Side-chain substitutions in a nanobody against a Halobacterium DUF4258 protein

The target is a DUF4258 domain-containing protein from Halobacterium, possibly a single domain of it: MSLSIPRDPSHYQLTIHAKQRRRERDIPLDAIAATIEEGEVRRTHKSGSRLFVGDVAGRDEPLGVVADVTDGDIQTVCWRTS

The starting binder is a nanobody (VHH): QVKLEESGGGSVQTGGSLRLTCAASGRTDDIYTMGWFRQAPGKEREFVSGIVLRTGKTGYADSVKGRFTISRDNAKNTVDLQMNSLKPEDTAIYYCAASENFRPNLRVRDIDYWGQGTQVTVSS

In silico complex, binder last:
Amino acid sequence: MSLSIPRDPSHYQLTIHAKQRRRERDIPLDAIAATIEEGEVRRTHKSGSRLFVGDVAGRDEPLGVVADVTDGDIQTVCWRTS
Amino acid sequence: QVKLEESGGGSVQTGGSLRLTCAASGRTDDIYTMGWFRQAPGKEREFVSGIVLRTGKTGYADSVKGRFTISRDNAKNTVDLQMNSLKPEDTAIYYCAASENFRPNLRVRDIDYWGQGTQVTVSS
Repeated sequence: MSLSIPRDPSHYQLTIHAKQRRRERDIPLDAIAATIEEGEVRRTHKSGSRLFVGDVAGRDEPLGVVADVTDGDIQTVCWRTS
Repeated sequence: QVKLEESGGGSVQTGGSLRLTCAASGRTDDIYTMGWFRQAPGKEREFVSGIVLRTGKTGYADSVKGRFTISRDNAKNTVDLQMNSLKPEDTAIYYCAASENFRPNLRVRDIDYWGQGTQVTVSS
């Protein structure tokens, strides 16, 4: 059976760290939700973790959302420079 | 920077109804989910209901299912709690709550902003 990656934002929650990063970096909550819904999914260094990458209106840099898709924890969020 | 203002509390007899309203102002793009908690004297604050503002997805505590209905009006930045078939055990201070969390079933630790609370008293 192939694993499907949840695309409903309600499967995820922001960790305390991710909330801090979102606020520091002025990342809108709607942008995080949209990136989970529609973003390109990439693997990361950690098993069970995925990177969602999405374009955000009004920004040149795409948004990255790093989450553990097994427990739903959003580990960090950042504007991607490269 | 999010301000939550509750209205609609008061006293009713058992079997009565009340409608609570919470208005959000300030940096409302810093909240994704709103809801209600309540606290009776000598008890911990407990979840009542929540709603995801963008989608309208709702959550309810088992004790209020079928009696309470949460709704939102995104044009007004308000969330309402319609409380029907009220019982004396519903007597509590009701707090509006708002969260960055995406899930409508909120926990106290998920809450980023609280209102001041409004008293609901249900007499026998």

Residues are numbered sequentially along each chain, not by an antibody scheme. All structures and changes in binding described here are computed, and none is measured.

The site is largely helical. On the target, K19, R22 and R23 form a positively charged patch, with acidic D26 and D30 nearby, while P9, L14, L29, I32 and A33 offer nonpolar surface. The starting binder meets it with D30 and Y32 of CDR1, R54 of CDR2, and E100, F102, R103 and D112 of CDR3. Each mutant is made from, and compared with, the best design so far, called the reference. Substitutions always refer to the binder.

1. T33F+N101D changes T33 in CDR1, which has no lasting target contact, and N101 in CDR3, which grazes target Y12 and Q13. The modeled complex suggests that the pair greatly loosens binding, and it is dropped. The new side chains contact the target no more than the old, while binder R54 shifts its packing from target D30 to A33. These small changes do not explain the loss.

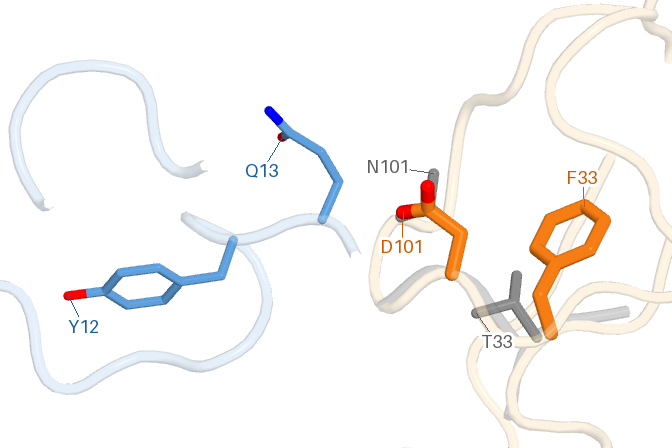
T33F+N101D is shown near target Y12 and Q13, with old side chains gray, new ones orange and target residues blue. The close-ups each come from a single predicted structure, whose polar contacts are dashed; some don't hold up in repeat predictions, and the text doesn't count them.

2. D30E+E100D lengthens one acid and shortens another. Binder D30 forms a salt bridge with target R22, while binder E100 lies against target K19 and L29 and pairs with R22 and R23. For predicted binding, the combination is about neutral, so the reference stays. Binder E30 keeps the bridge to R22. Binder D100 trades both arginines for a bridge to K19 and adds contact with target L14. Either both substitutions matter little or their effects cancel.

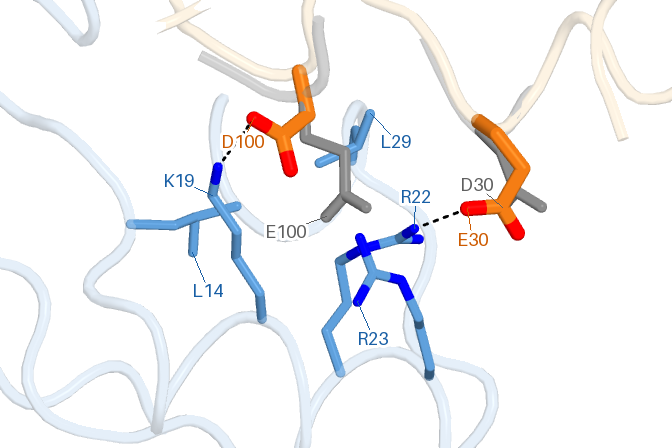
D30E+E100D is shown with target L14, K19, R22, R23 and L29.

3. R54S+E100D shortens the same glutamate and replaces R54 in CDR2, which rests against target D30 in a salt bridge. Adding the pair should make predicted binding tighter, and this mutant becomes the reference. Binder S54 only brushes target D30, and binder D100 again pairs with target K19 while touching L14 and L29. Binder D29 now lies near the like charge of target D26. The bridge from position 54 appears dispensable, but this comparison cannot divide the credit.

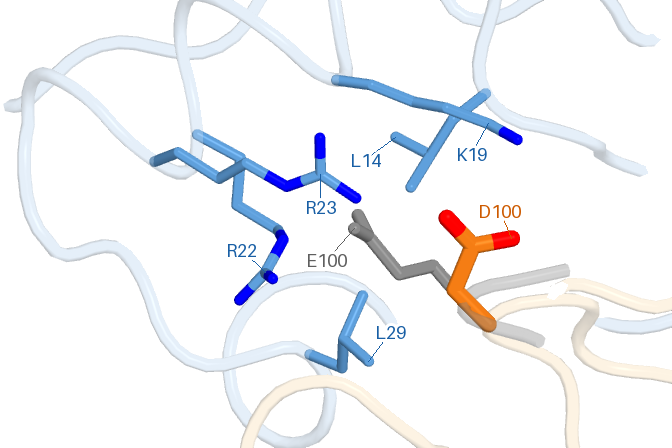
E100D is shown with target L14, K19, R22, R23 and L29.

4. S99T adds a methyl group to a CDR3 residue with no persistent target contact. Interaction with the target is predicted to be disfavored, and serine is kept. T99 makes no lasting contact either, and binder D29 is no longer close to target D26. The contacts do not account for the decline, although a branched side chain might disturb the base of the loop.

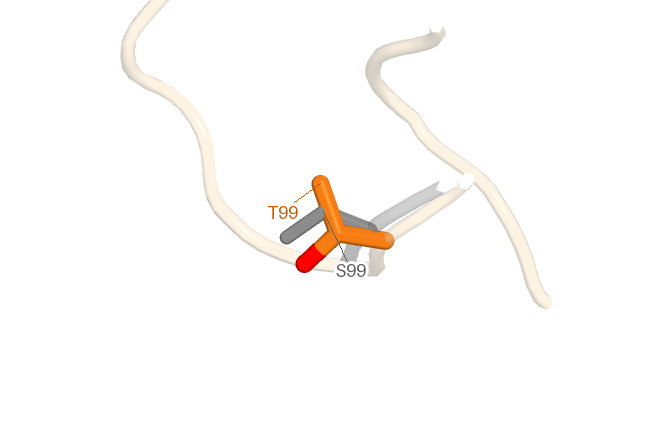
S99T is shown with no target residue close enough to draw.

5. Y32T+D112A replaces the CDR1 tyrosine that covers target L29, D30 and A33, and the CDR3 aspartate that pairs with target K19. Computed affinity goes down sharply, and the mutant is discarded. It cannot be placed reliably on the target, so its contacts are unknown. Losing an aromatic surface or a complementary charge could each be costly, and here the two are not separated.

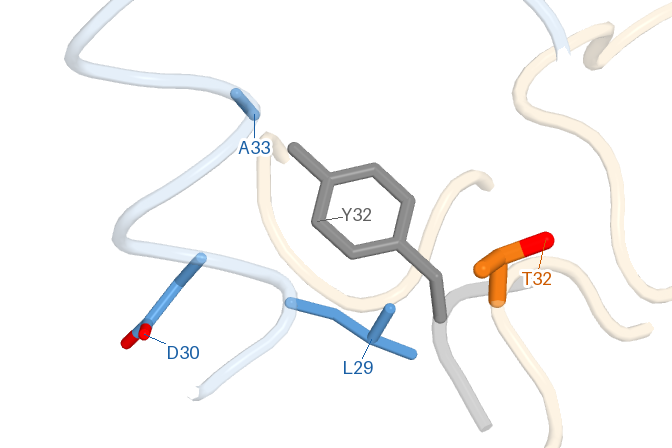
Y32T is shown with target L29, D30 and A33.

6. N101Y+F102W enlarges neighboring CDR3 residues. N101 skims target Q13, and F102 nestles against target P9, I32 and A33. Predicted binding trails that of the reference by a wide margin, and neither substitution is kept. No dependable binding geometry emerges. Tryptophan may be too large for the space that phenylalanine occupies, though the added tyrosine could also be responsible.

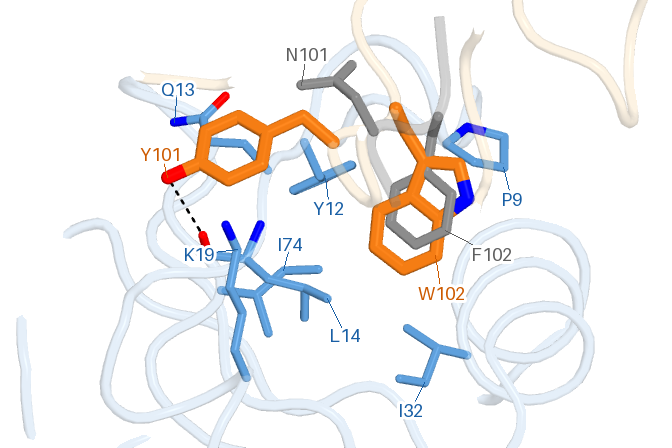
N101Y+F102W is shown with target P9, Y12, Q13, L14, K19, I32 and I74.

7. R109S removes a positive charge from a CDR3 position that has no regular contact with the target. The modeled complex suggests essentially no change in binding, and the reference stands. S109 also stays clear of the target, so the arginine probably contributes little. Binder D29 moves away from target D26, without evident benefit.

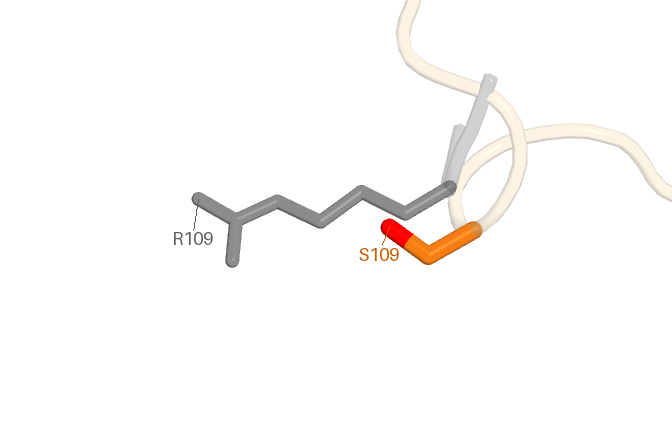
R109S is shown with no target residue within drawing range.

8. D29E+D100Y alters D29 in CDR1, which sits near acidic target D26, and D100, which touches target L14 and L29 and pairs with K19. For predicted binding, the combination is highly detrimental, and it is set aside. The binder's position becomes uncertain. A bulky ring may not fit where the small acid sat, and a longer acid at 29 might add repulsion, but neither effect is isolated.

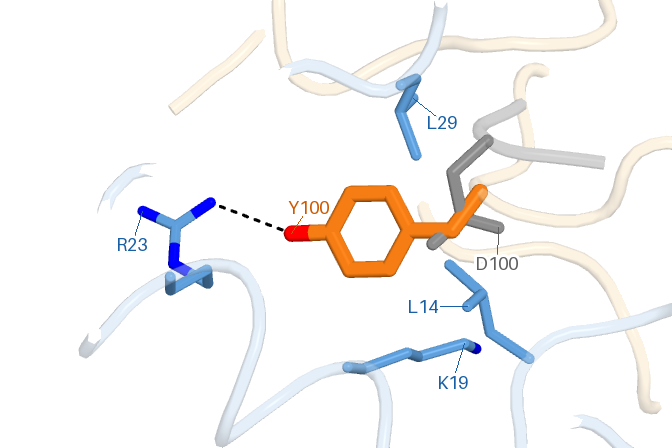
D100Y is shown with target L14, K19, R23 and L29.

9. F102L replaces the ring lying against target P9, I32 and A33 with a smaller aliphatic side chain. This is expected to make binding much weaker, so phenylalanine stays. The model finds no convincing arrangement of the complex. Because leucine is also nonpolar, hydrophobicity alone seems insufficient, and this patch probably needs the breadth and flatness of the ring.

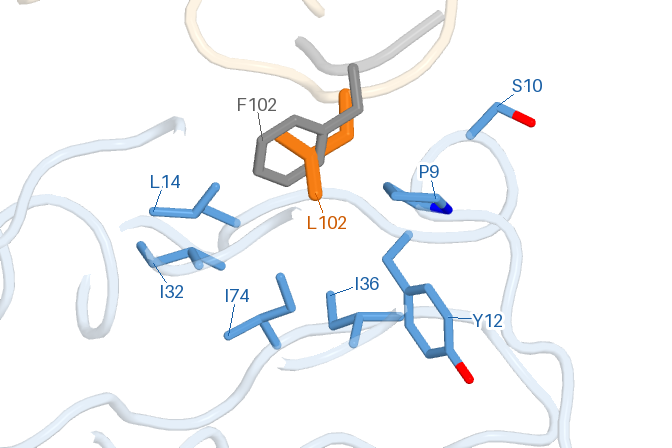
F102L is shown with target P9, S10, Y12, L14, I32, I36 and I74.

10. Y32T, now alone, shrinks the residue that spans target L29, D30 and A33. Interaction is predicted to be strongly disfavored, and tyrosine is retained. Again the binder has no well-defined placement, plausibly because threonine cannot cover the same stretch of helix. This substitution is enough to produce a loss like that of mutant 5, which leaves the cost of D112A unknown.

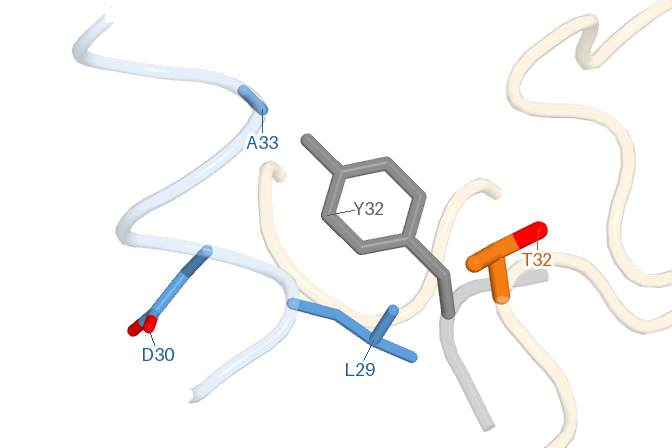
Y32T is shown alone with target L29, D30 and A33.

11. I31L swaps one isomer for another at a CDR1 position that only lightly contacts target L29. Predicted affinity falls steeply, and the substitution is rejected. No trustworthy complex is obtained, and so slight an original contact does not explain why. Isoleucine may help shape the loop that presents its neighbors, binder D30 and Y32.

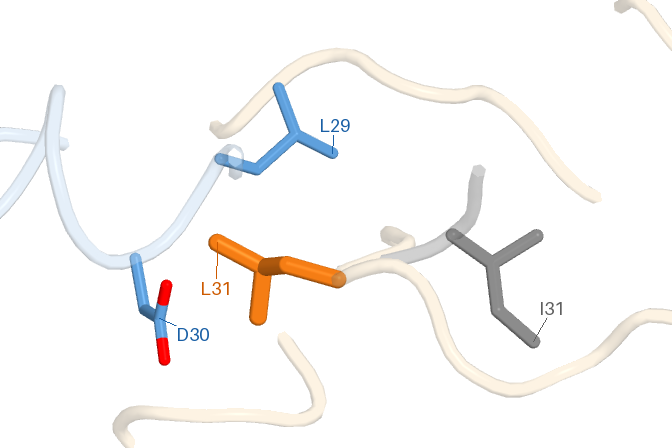
I31L is shown with target L29 and D30.

12. F102Y+R103G adds a hydroxyl to the ring that meets target P9, I32 and A33, and removes the CDR3 side chain resting on target S10. Computed binding falls far behind that of the reference, which is unchanged. Binder Y102 keeps the old contacts, adds target L29 and hydrogen-bonds to its backbone, while binder G103 scarcely reaches S10. The new bond may not repay the cost of burying a hydroxyl, or glycine may make the loop too flexible.

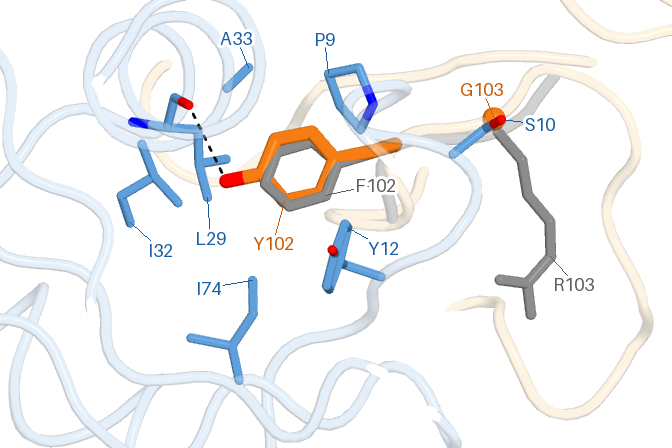
F102Y+R103G is shown with target P9, S10, Y12, L29, I32, A33 and I74.

13. D30L+Y32V puts aliphatic side chains in place of the acid paired with target R22 and the ring covering target L29, D30 and A33. The modeled complex suggests much looser binding, and the pair is dropped. The mutant cannot be positioned with confidence. Valine, like threonine, is probably too small at 32, and leucine cannot form a salt bridge, so either could contribute.

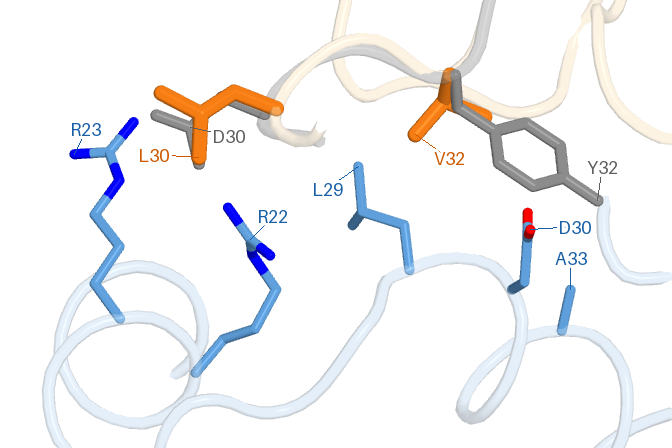
D30L+Y32V is laid onto the earlier design's pose, with target R22, R23, L29, D30 and A33.

14. F102I places a β-branched side chain where phenylalanine contacts target P9, I32 and A33. For predicted binding, it is severely detrimental and is not carried forward. As with leucine, no reliable binding mode appears. Similar results from both aliphatic isomers strengthen the inference that this surface prefers the shape of a phenyl ring.

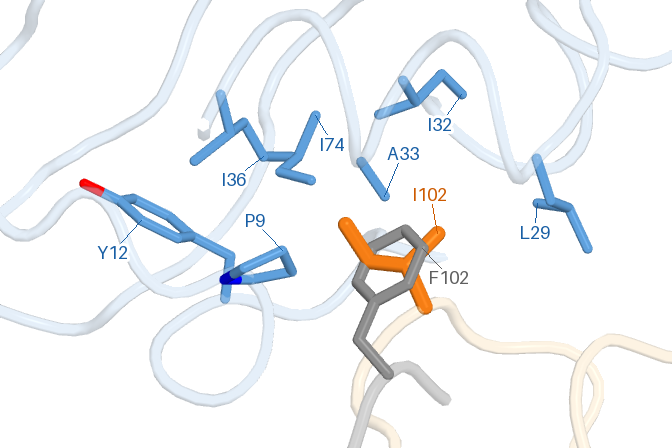
F102I is shown with target P9, Y12, L29, I32, A33, I36 and I74.

15. D30A removes the CDR1 carboxylate that pairs with target R22. This is expected to make binding far weaker, so aspartate remains. The placement of the binder is left unresolved. Glutamate preserved the bridge in mutant 2, whereas alanine cannot, which suggests that negative charge matters more here than exact length.

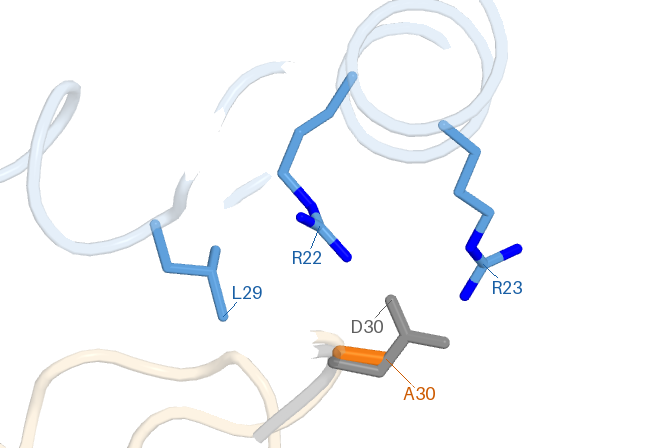
D30A is shown with target R22, R23 and L29.

16. D100Q+F102Y changes the acid that meets target L14, K19 and L29, and the ring set against target P9, I32 and A33. Interaction is predicted to be heavily disfavored, and both original residues stay. Binder Q100 loses L14 and the K19 salt bridge but hydrogen-bonds to target R22. Binder Y102 adds L14 and L29, again bonding to the L29 backbone. Target R23 gains a bridge to binder D30 but also has positively charged binder R27 nearby. Suspicion falls on F102Y, shared with mutant 12, although it is never tested alone.

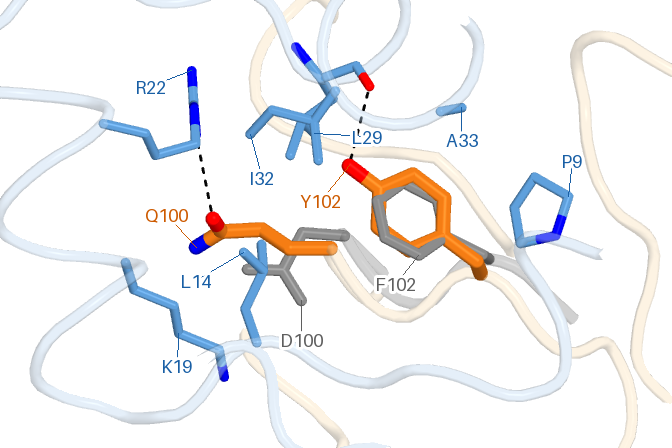
D100Q+F102Y is shown with target P9, L14, K19, R22, L29, I32 and A33.

17. D100N+R103N neutralizes both the acid paired with target K19 and the arginine lying against target S10. Computed affinity holds about steady, and the reference is retained. Binder N100 still touches target K19 and L29 and hydrogen-bonds to R23, though it loses L14 and the salt bridge. Binder N103 contacts S10 and bonds to its backbone, and binder D30 gains a bridge to target R23. These interactions may offset the losses, so neither charge seems essential when both are removed together.

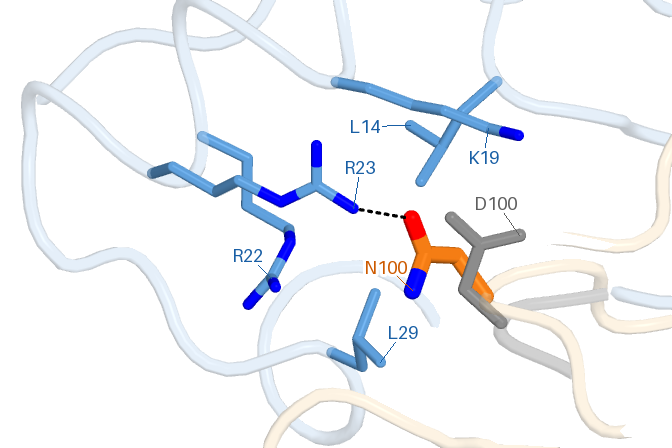
D100N is shown with target L14, K19, R22, R23 and L29.

18. N105I makes a polar CDR3 residue hydrophobic at a position with no sustained target contact. Predicted binding surpasses that of the reference, and this mutant takes its place. I105 forms no lasting contact either, so the interface does not explain the gain. Isoleucine may steady the loop in its bound shape, but that is conjecture.

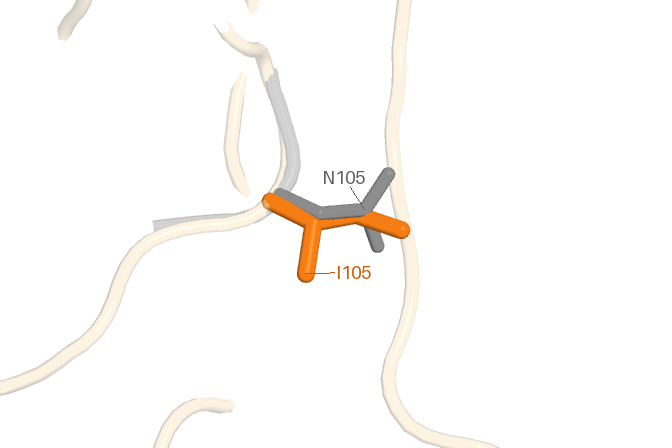
N105I is shown with no target residue near enough to include.

19. D100E restores the starting glutamate in place of the aspartate that touches target L14 and L29 and pairs with K19. The modeled complex suggests that it loosens binding, so aspartate is kept. Binder E100 gives up L14 and the K19 bridge to pair with target R22 and R23, and binder D112 also gains a bridge to R23. The shorter acid apparently fits better despite those new bridges, which supports a contribution from E100D in mutant 3.

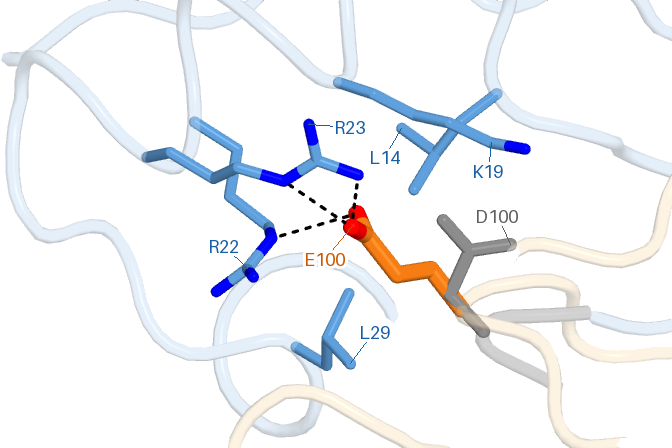
D100E is shown with target L14, K19, R22, R23 and L29.

The best design is mutant 18, which carries R54S+E100D+N105I, has a confidently modeled interface and is predicted to bind better than the starting nanobody: QVKLEESGGGSVQTGGSLRLTCAASGRTDDIYTMGWFRQAPGKEREFVSGIVLSTGKTGYADSVKGRFTISRDNAKNTVDLQMNSLKPEDTAIYYCAASDNFRPILRVRDIDYWGQGTQVTVSS

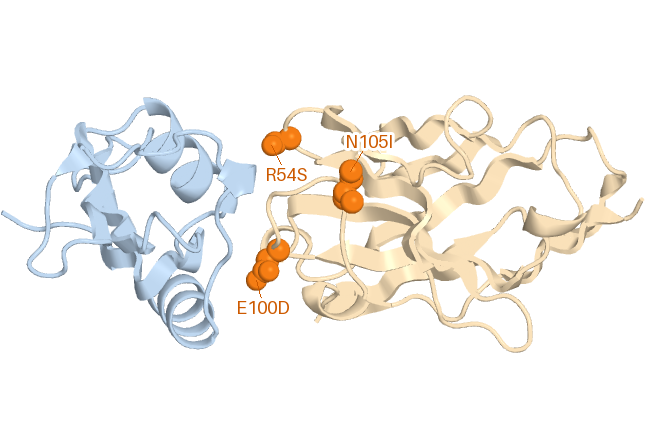
The whole final complex is shown with the target pale blue, the binder pale orange and the side chains that differ from the start as orange spheres.

Against this target, the predictions favor two aromatic anchors beside a group of acids. Binder 102 is best as phenylalanine, set against target P9, I32 and A33, and binder 32 as tyrosine, across target L29, D30 and A33. Smaller side chains fare poorly at both. Tyrosine and tryptophan at 102 also appear unfavorable, although each was tried only alongside another substitution.

Facing the basic patch, the predictions favor an acid at binder 30 for target R22, and aspartate over glutamate at binder 100 for target K19 and L14. Asparagine at 100 is tolerated together with asparagine at 103, where a polar side chain can bond to the backbone of target S10. Binder D112 also pairs with K19, but its separate value is untested.

Beyond these contacts, the predictions favor isoleucine at binder 31 and 105 and serine at 99. They accept serine at 54 in the company of D100, and show no preference between arginine and serine at 109. The changes to avoid are shrinking either ring and stripping the charge from binder 30. Extra hydrogen bonds or salt bridges should not be assumed to help, nor a conservative substitution with little target contact to be harmless.